User: The target is a PilZ domain-containing protein from Clostridiaceae: MVVEKRRYKRVKFDCEILYPTVIYNNEKRLFSDNCKLYTVDISEAGIALKSNFFIPKDAFITFFLRIEDHLPFRALVKVRWNKSSNGFFFCGGEFIALNLEDIHKIRTYITKHTNNMEV

The starting nanobody, numbered sequentially along its chain, is: QVQLVESGGGLVQAGGSLRLSCAASGFSVSKNAMHWYRQAPGKEREWVAAITQFFPGIHYADSVKGRFTISRDNAKNTVYLQMNSLKPEDTAVYYCNVAIGLRAGSFPAYWGQGTQVTVSS

The predicted pose of the binder on its target:
């Protein structure tokens, strides 16, 4: 059964992330205004991102994430994969230590945007 | 008007070397992320290397690390791919690519017409 294999549903989520911090090999990097980072999709467990700069596998990314009109919360993501496509860098990773309130914000958003979650 | 013209492809024996060039016009290679991709017959296009305006700015796919070197000459507005220790699996059409005007949501990507690299055993 090819459909229904995923543990967590993913939905499109397109938002610009301003001033992310990338941590790799215990070194922090702050990026300039010319660095662009966008979300692509989101689930309760993780997020996919698109950027004009390279983000290594196993890096950590921290940023403020705002879902609809809720208050922003600080997200911490461990990068599990990266790839490049059509002139962009992509990466995906898992949320680290989300509290229940923030998980609920994500879950509610997913429910609103996946109508009839019979899959 | 943005243009990318690849050159330097050809037929080479395994273990040999080729240098590909991507001559760019209508934008500056020093201010944009420049990419090489390749597509072998019957396969999806795959990323090979990038040289970006940021530091550290040079990145490679695992399959080519240590064998390929990307570089640029800003005065000639040209990006190069030096390919050493070539293998038959490197046989593909090689494409130069840039995405310009990074706005939220979308921006145009430009591709050259490609240059054929054929590596015989």

Advisor: All structures and binding changes here are computed predictions, not measurements.

User: What happens when the binder takes Thr52 to Glu, Gly101 to Leu and Ala109 to Val?

Advisor: Predicted affinity increases, and this candidate becomes the reference, the design that mutations are added to and compared with. The starting nanobody has no reliable placement on the target. Now Glu52 in CDR2 rests against target Phe53 and hydrogen-bonds to the backbone of target Phe54. In CDR3, Leu101 meets target Lys36 and Val109 meets target Asn86. The larger side chains may supply missing contact surface, though their contributions cannot be separated.

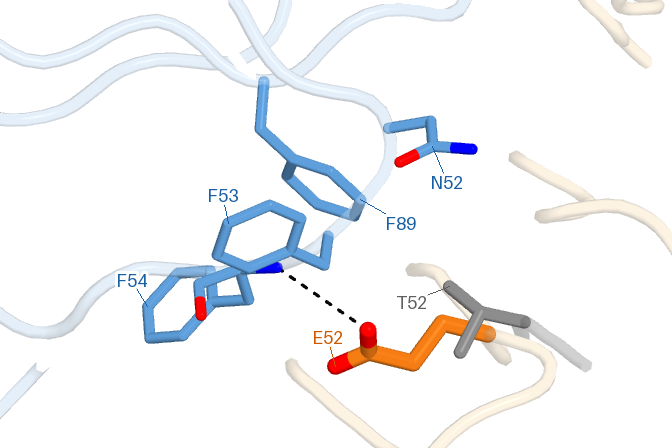
Thr52 to Glu near target Asn52, Phe53, Phe54 and Phe89, with the old side chain gray, the new one orange and target residues blue. Dashes in these pictures mark polar contacts in a single prediction; the text counts only contacts that most of the models share.

User: What about Ala99 to Glu and Phe107 to Asp, both in CDR3?

Advisor: The pair is strongly disfavored by the calculation. In the reference, Ala99 fits against target Gly87 and Phe88, while Phe107 lies against target Tyr38, Asn52 and Phe88. No dependable binding mode remains, plausibly because burying carboxylates beside these aromatic rings is costly.

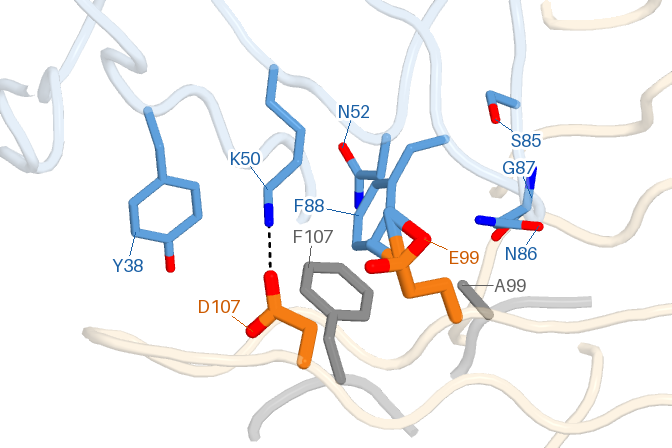
Ala99 to Glu and Phe107 to Asp, with target Tyr38, Asn52, Gly87 and Phe88.

User: How do His35 to Asn and Pro56 to Val fare?

Advisor: This candidate is predicted to bind far worse, and its placement is uncertain. His35 in CDR1 normally hydrogen-bonds to the backbone of target Gly87 and touches target Phe89, whereas Pro56 in CDR2 only grazes target Arg29. Losing the histidine ring seems the likelier cause, but neither mutation is tested alone.

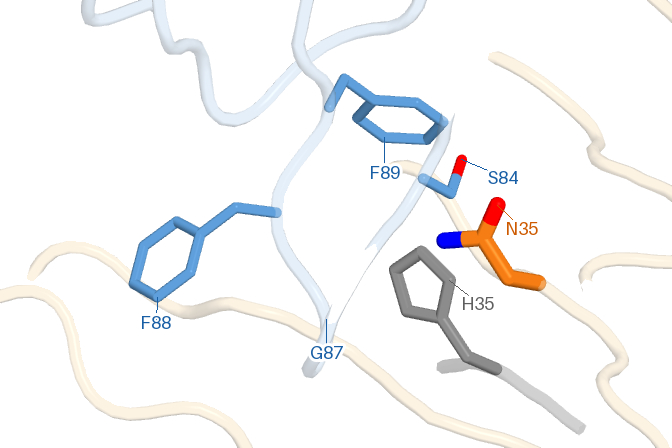
His35 to Asn, with target Ser84, Gly87, Phe88 and Phe89.

User: And Phe107 to Leu with Val109 to Pro?

Advisor: Predicted affinity decreases, leaving no trustworthy model of the complex. Leucine lacks the flat ring that Phe107 sets against target Tyr38 and Phe88. Proline may also distort CDR3 where Val109 meets target Asn86.

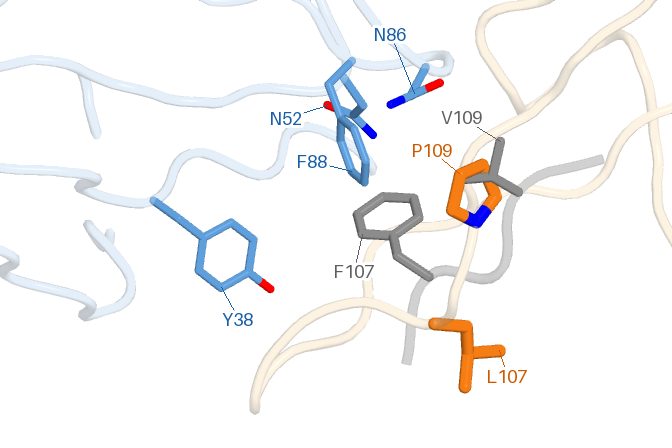
Phe107 to Leu and Val109 to Pro, with target Tyr38, Asn52, Asn86 and Phe88.

User: What does Leu101 to Gly do alone?

Advisor: It is expected to reduce affinity sharply. The side chain lying against target Lys36 disappears, and the binder no longer docks convincingly. This isolates Leu101 as important, probably because it covers the hydrocarbon part of the lysine, though glycine may also loosen the loop.

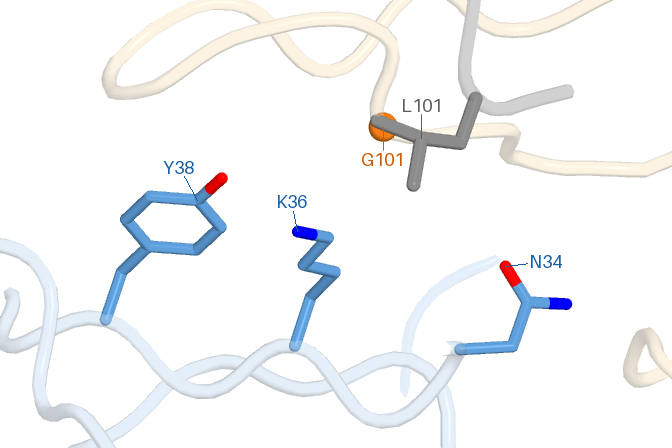
Leu101 to Gly, with target Asn34, Lys36 and Tyr38.

User: What about Gln53 to Trp, Pro56 to Arg and Ile100 to Val?

Advisor: The candidate is predicted to bind better and becomes the reference. In CDR2, Gln53 only brushes target Asn52, while the broad ring of Trp53 covers target Asn34, Cys35 and Phe53. Arg56 and Val100 make no lasting contact. Binder Phe54 gains contact with target Val22 and Arg29, and binder Phe55 with Val22, although His35 loses its hydrogen bond. The tryptophan is a plausible contributor, but the gain belongs to the set.

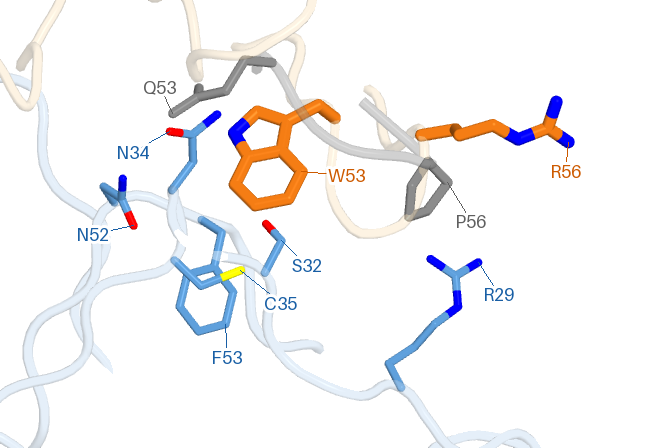
Gln53 to Trp and Pro56 to Arg, with target Arg29, Asn34, Cys35 and Phe53.

User: What follows from Trp53 to Tyr, Asn97 to Thr and Phe107 to Tyr?

Advisor: Predicted affinity decreases greatly, with no clear binding mode. Tyr53 offers less surface than tryptophan, Thr97 may miss the hydrogen bond Asn97 makes to the backbone of target Gly87, and Tyr107 adds a hydroxyl at a closely surrounded site. Any of these could be responsible.

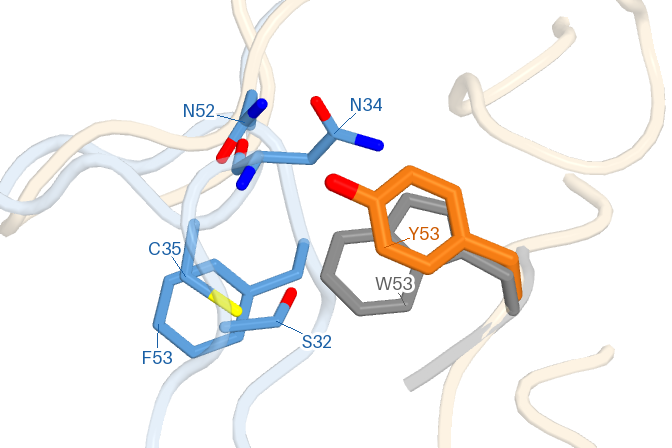
Trp53 to Tyr, laid onto the reference pose, with target Asn34, Cys35 and Phe53.

User: How about Lys31 to Ser, Trp53 to Leu and Val109 to Ser?

Advisor: These are disfavored by the calculation. In CDR1, Ser31 gives up only a glancing contact with target Asn34, but Leu53 keeps just a trace of the tryptophan's footprint, at target Cys35. Binder Phe54 and Phe55 lose target Val22 and Tyr24, respectively. Ser109 loses target Phe88 while forming hydrogen bonds with target Asn86, and His35 and Glu52 regain theirs to the target backbone. The added polar bonds apparently do not repay the lost packing.

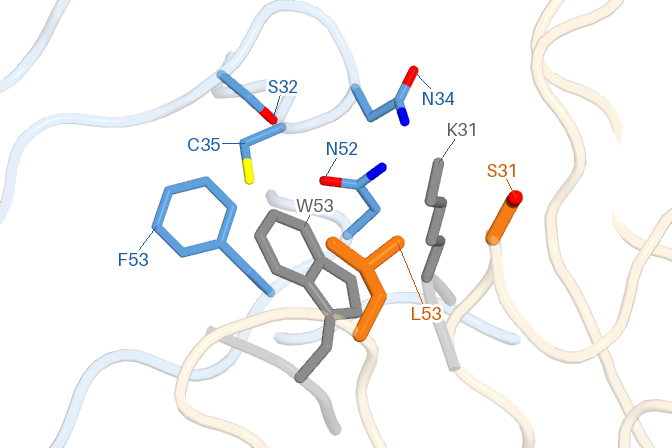
Trp53 to Leu and Lys31 to Ser, with target Asn34, Cys35 and Phe53.

User: And Ala50 to Gly, Phe54 to Val and Ala99 to Arg?

Advisor: The candidate is predicted to bind much worse and cannot be placed reliably. Gly50 removes a CDR2 methyl group from against target Phe89, and Val54 shrinks a side chain that touches target Val22, Arg29, Phe31, Cys35 and Phe53. Arg99 may be too large for the space beside target Gly87 and Phe88. The result does not show which matters most.

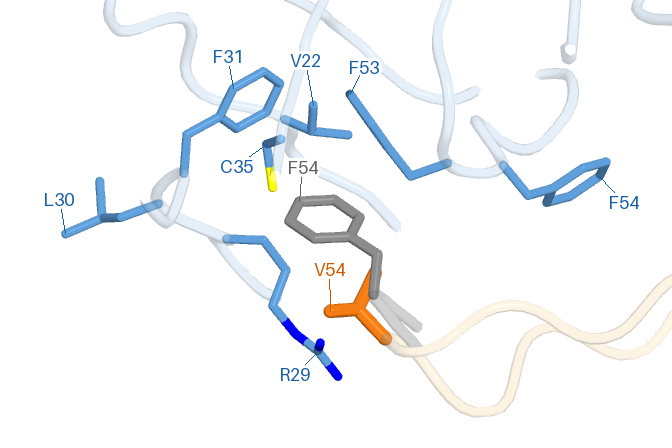
Binder Phe54 to Val, laid onto the reference pose, with target Val22, Arg29, Phe31, Cys35 and Phe53.

User: What do His35 to Tyr and Glu52 to Leu do?

Advisor: They are expected to reduce affinity greatly, and no credible complex emerges. Tyrosine may crowd the histidine's site at target Gly87 and Phe89. Leucine cannot make the backbone hydrogen bond to target Phe54 that Glu52 forms in some candidates, although in this reference Glu52 only rests against that residue.

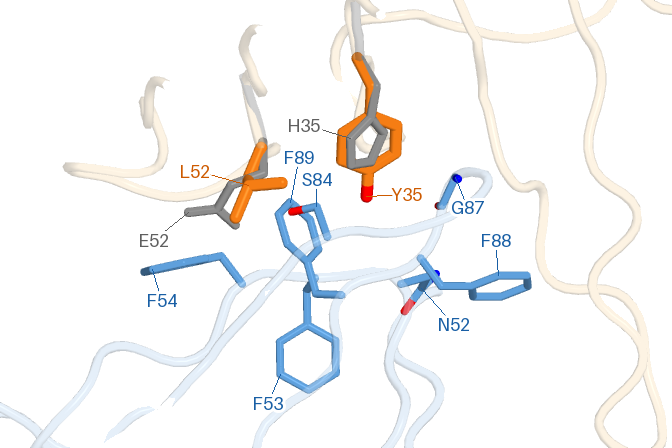
His35 to Tyr and Glu52 to Leu, laid onto the reference pose, with target Phe54, Gly87 and Phe89.

User: What about Phe54 to Ser with Pro108 to Arg?

Advisor: The calculation favors this candidate, making it the reference. Ser54 gives up all the phenylalanine's contacts, and position 108 in CDR3 has no stable contact before or after. Binder Ala33 and Phe55 also lose packing. However, His35 and Glu52 recover their hydrogen bonds to the backbone of target Gly87 and Phe54, and the Gly105 backbone gains one to target Tyr38. The binder may seat better overall, so a residue with many contacts can still be dispensable.

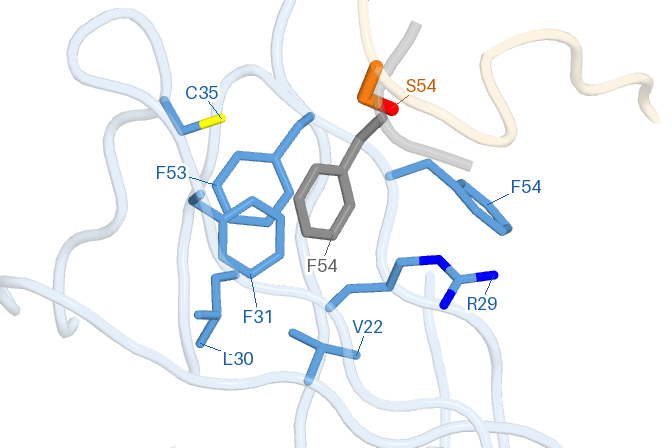
Binder Phe54 to Ser, with target Val22, Arg29, Phe31, Cys35 and Phe53.

User: And Phe55 to Asn alone?

Advisor: Predicted affinity increases greatly, and the mutation joins the reference. Neither side chain at this CDR2 position holds a steady target contact, so direct contacts do not explain the gain. Neighboring Arg56 now hydrogen-bonds to the backbone of target Leu30, suggesting that asparagine lets the loop adopt a more suitable shape.

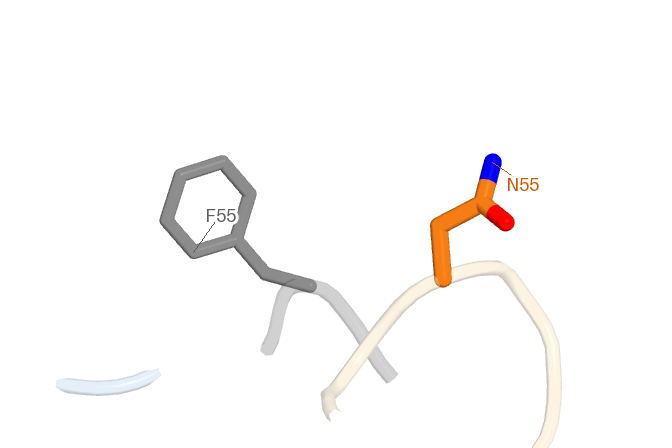
Phe55 to Asn, with the old binder laid onto the new pose and no target residue close enough to draw.

User: How do Glu52 to Lys, Leu101 to Asn and Phe107 to Tyr fare?

Advisor: They are heavily disfavored by the calculation, and the docking becomes uncertain. Lys52 reverses the charge of a residue bonded to the backbone of target Phe54. Asn101 puts a polar amide where leucine meets target Asn34 and Lys36, and Tyr107 again adds a hydroxyl. Each is a possible cause.

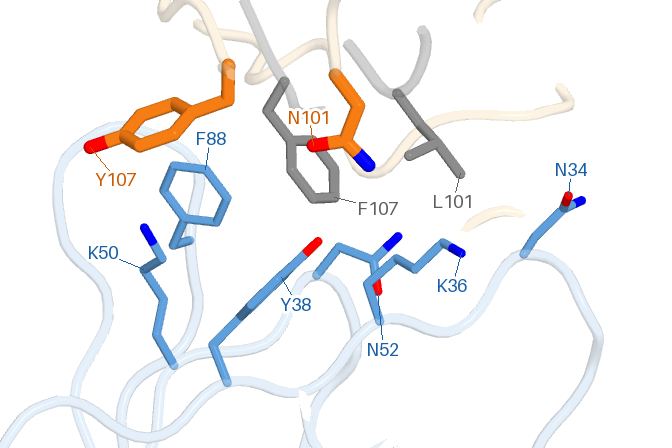
Phe107 to Tyr and Leu101 to Asn, laid onto the reference pose, with target Asn34, Lys36, Tyr38 and Phe88.

User: What about Gly105 to Trp, Phe107 to Asp and Val109 to Asn?

Advisor: Predicted affinity decreases steeply, with no settled binding mode. Both hydrophobic side chains, which touch target Phe88, turn polar. A bulky Trp105 may also disturb the CDR3 backbone that hydrogen-bonds to target Tyr38.

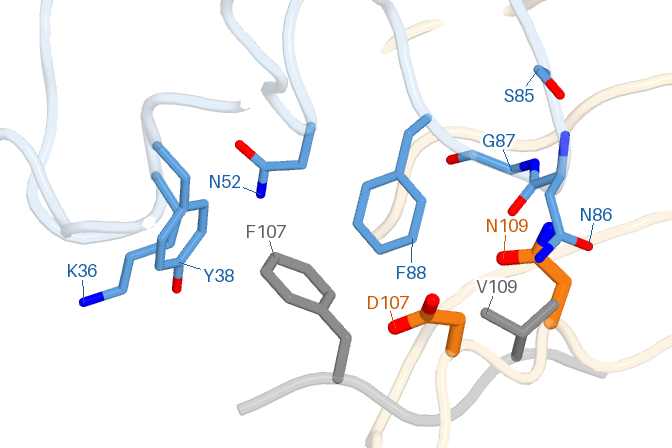
Phe107 to Asp and Val109 to Asn, laid onto the reference pose, with target Tyr38, Asn86 and Phe88.

User: What does Arg56 to Gly do?

Advisor: It is expected to reduce affinity. The hydrogen bond to the backbone of target Leu30 disappears. Binder Glu52 gains a salt bridge with target Arg29 but loses contact with target Phe89. Arg56 thus appears to help anchor CDR2, and the new charge pair does not compensate.

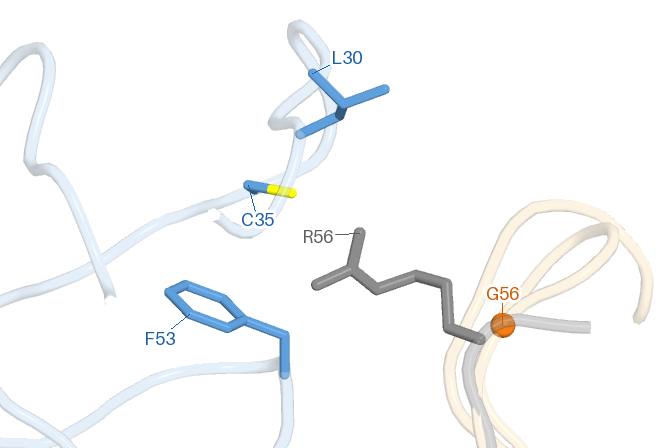
Arg56 to Gly, with target Leu30, Cys35 and Phe53.

User: And His35 to Asp, Gly105 to Asn and Phe107 to Val?

Advisor: This candidate is predicted to bind far worse and lacks a reliable placement. Asp35 brings negative charge toward the backbone of target Gly87, and Asn105 may restrict the loop near target Tyr38. Val107 is probably too short to span target Lys36, Tyr38, Asn52 and Phe88 as phenylalanine does.

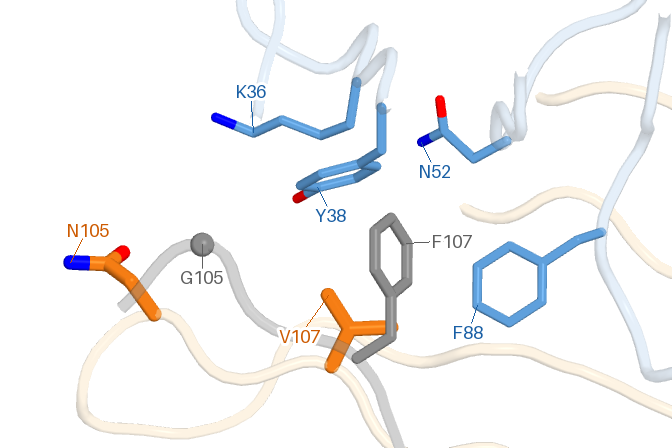
Phe107 to Val and Gly105 to Asn, laid onto the reference pose, with target Lys36, Tyr38, Asn52 and Phe88.

User: How about His35 to Tyr with Leu101 to Trp?

Advisor: The calculation strongly disfavors the pair and finds no convincing complex. Both mutations enlarge residues already in contact, His35 with target Gly87 and Phe89, and Leu101 with target Asn34 and Lys36. Crowding at either site could explain it.

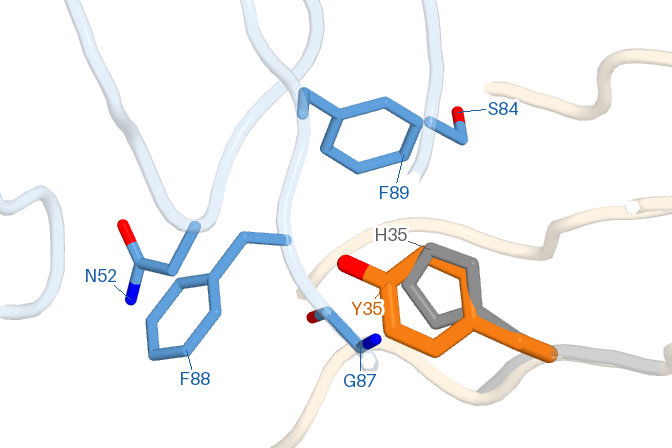
His35 to Tyr, laid onto the reference pose, with target Ser84, Gly87, Phe88 and Phe89.

User: What happens with Leu101 to Thr?

Advisor: Predicted affinity decreases. Threonine still touches target Lys36 but no longer reaches target Asn34. Together with the glycine result, this suggests that leucine's nonpolar reach matters. Asparagine and tryptophan hint at limits on polarity and size, though both come with other mutations.

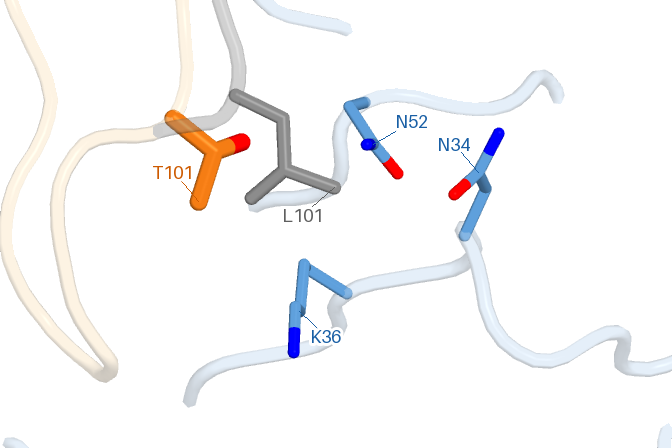
Leu101 to Thr, with target Asn34, Lys36 and Asn52.

User: Which design is best overall, and what does this target want from a binder?

Advisor: The best carries Thr52 to Glu, Gln53 to Trp, Phe54 to Ser, Phe55 to Asn, Pro56 to Arg, Ile100 to Val, Gly101 to Leu, Pro108 to Arg and Ala109 to Val. It is predicted to bind far better than the start, with a confidently modelled interface.

Its sequence is: QVQLVESGGGLVQAGGSLRLSCAASGFSVSKNAMHWYRQAPGKEREWVAAIEWSNRGIHYADSVKGRFTISRDNAKNTVYLQMNSLKPEDTAVYYCNVAVLLRAGSFRVYWGQGTQVTVSS

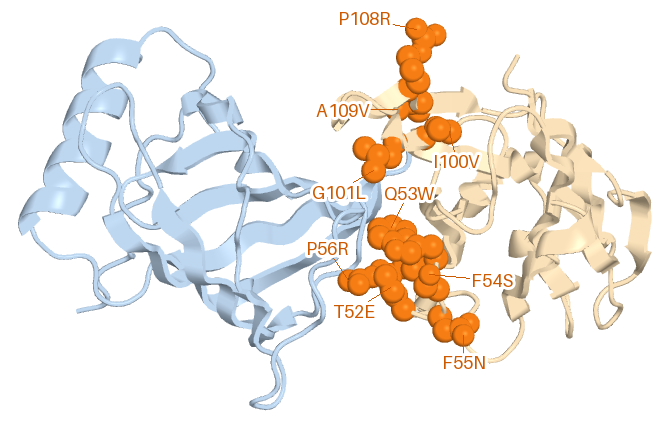
The whole final complex, with the target pale blue, the binder pale orange and side chains that differ from the start as orange spheres.

The predictions favor a binder that grips the target's strands and turn from Ser84 to Phe89. Binder His35, Asn97 and framework Tyr37 hydrogen-bond to that backbone, and framework Trp111 to target Asn86. Small Ala50 and Ala99 fit closely there, alongside Trp47, His59 and Val109.

In CDR3, they favor phenylalanine at 107 against target Tyr38 and Phe88, leucine at 101 against target Asn34 and Lys36, and glycine at 105. In CDR2, they favor a broad ring at 53, backbone-binding Glu52 and Arg56, and small polar residues at 54 and 55. Only positions 55, 56 and 101 are tested singly, so the other preferences are less certain.

The predictions argue against shortening binder Leu101 or Arg56, replacing His35 or Phe107, putting large charged residues at 99, and trading the packing of Trp53 and Val109 for extra hydrogen bonds.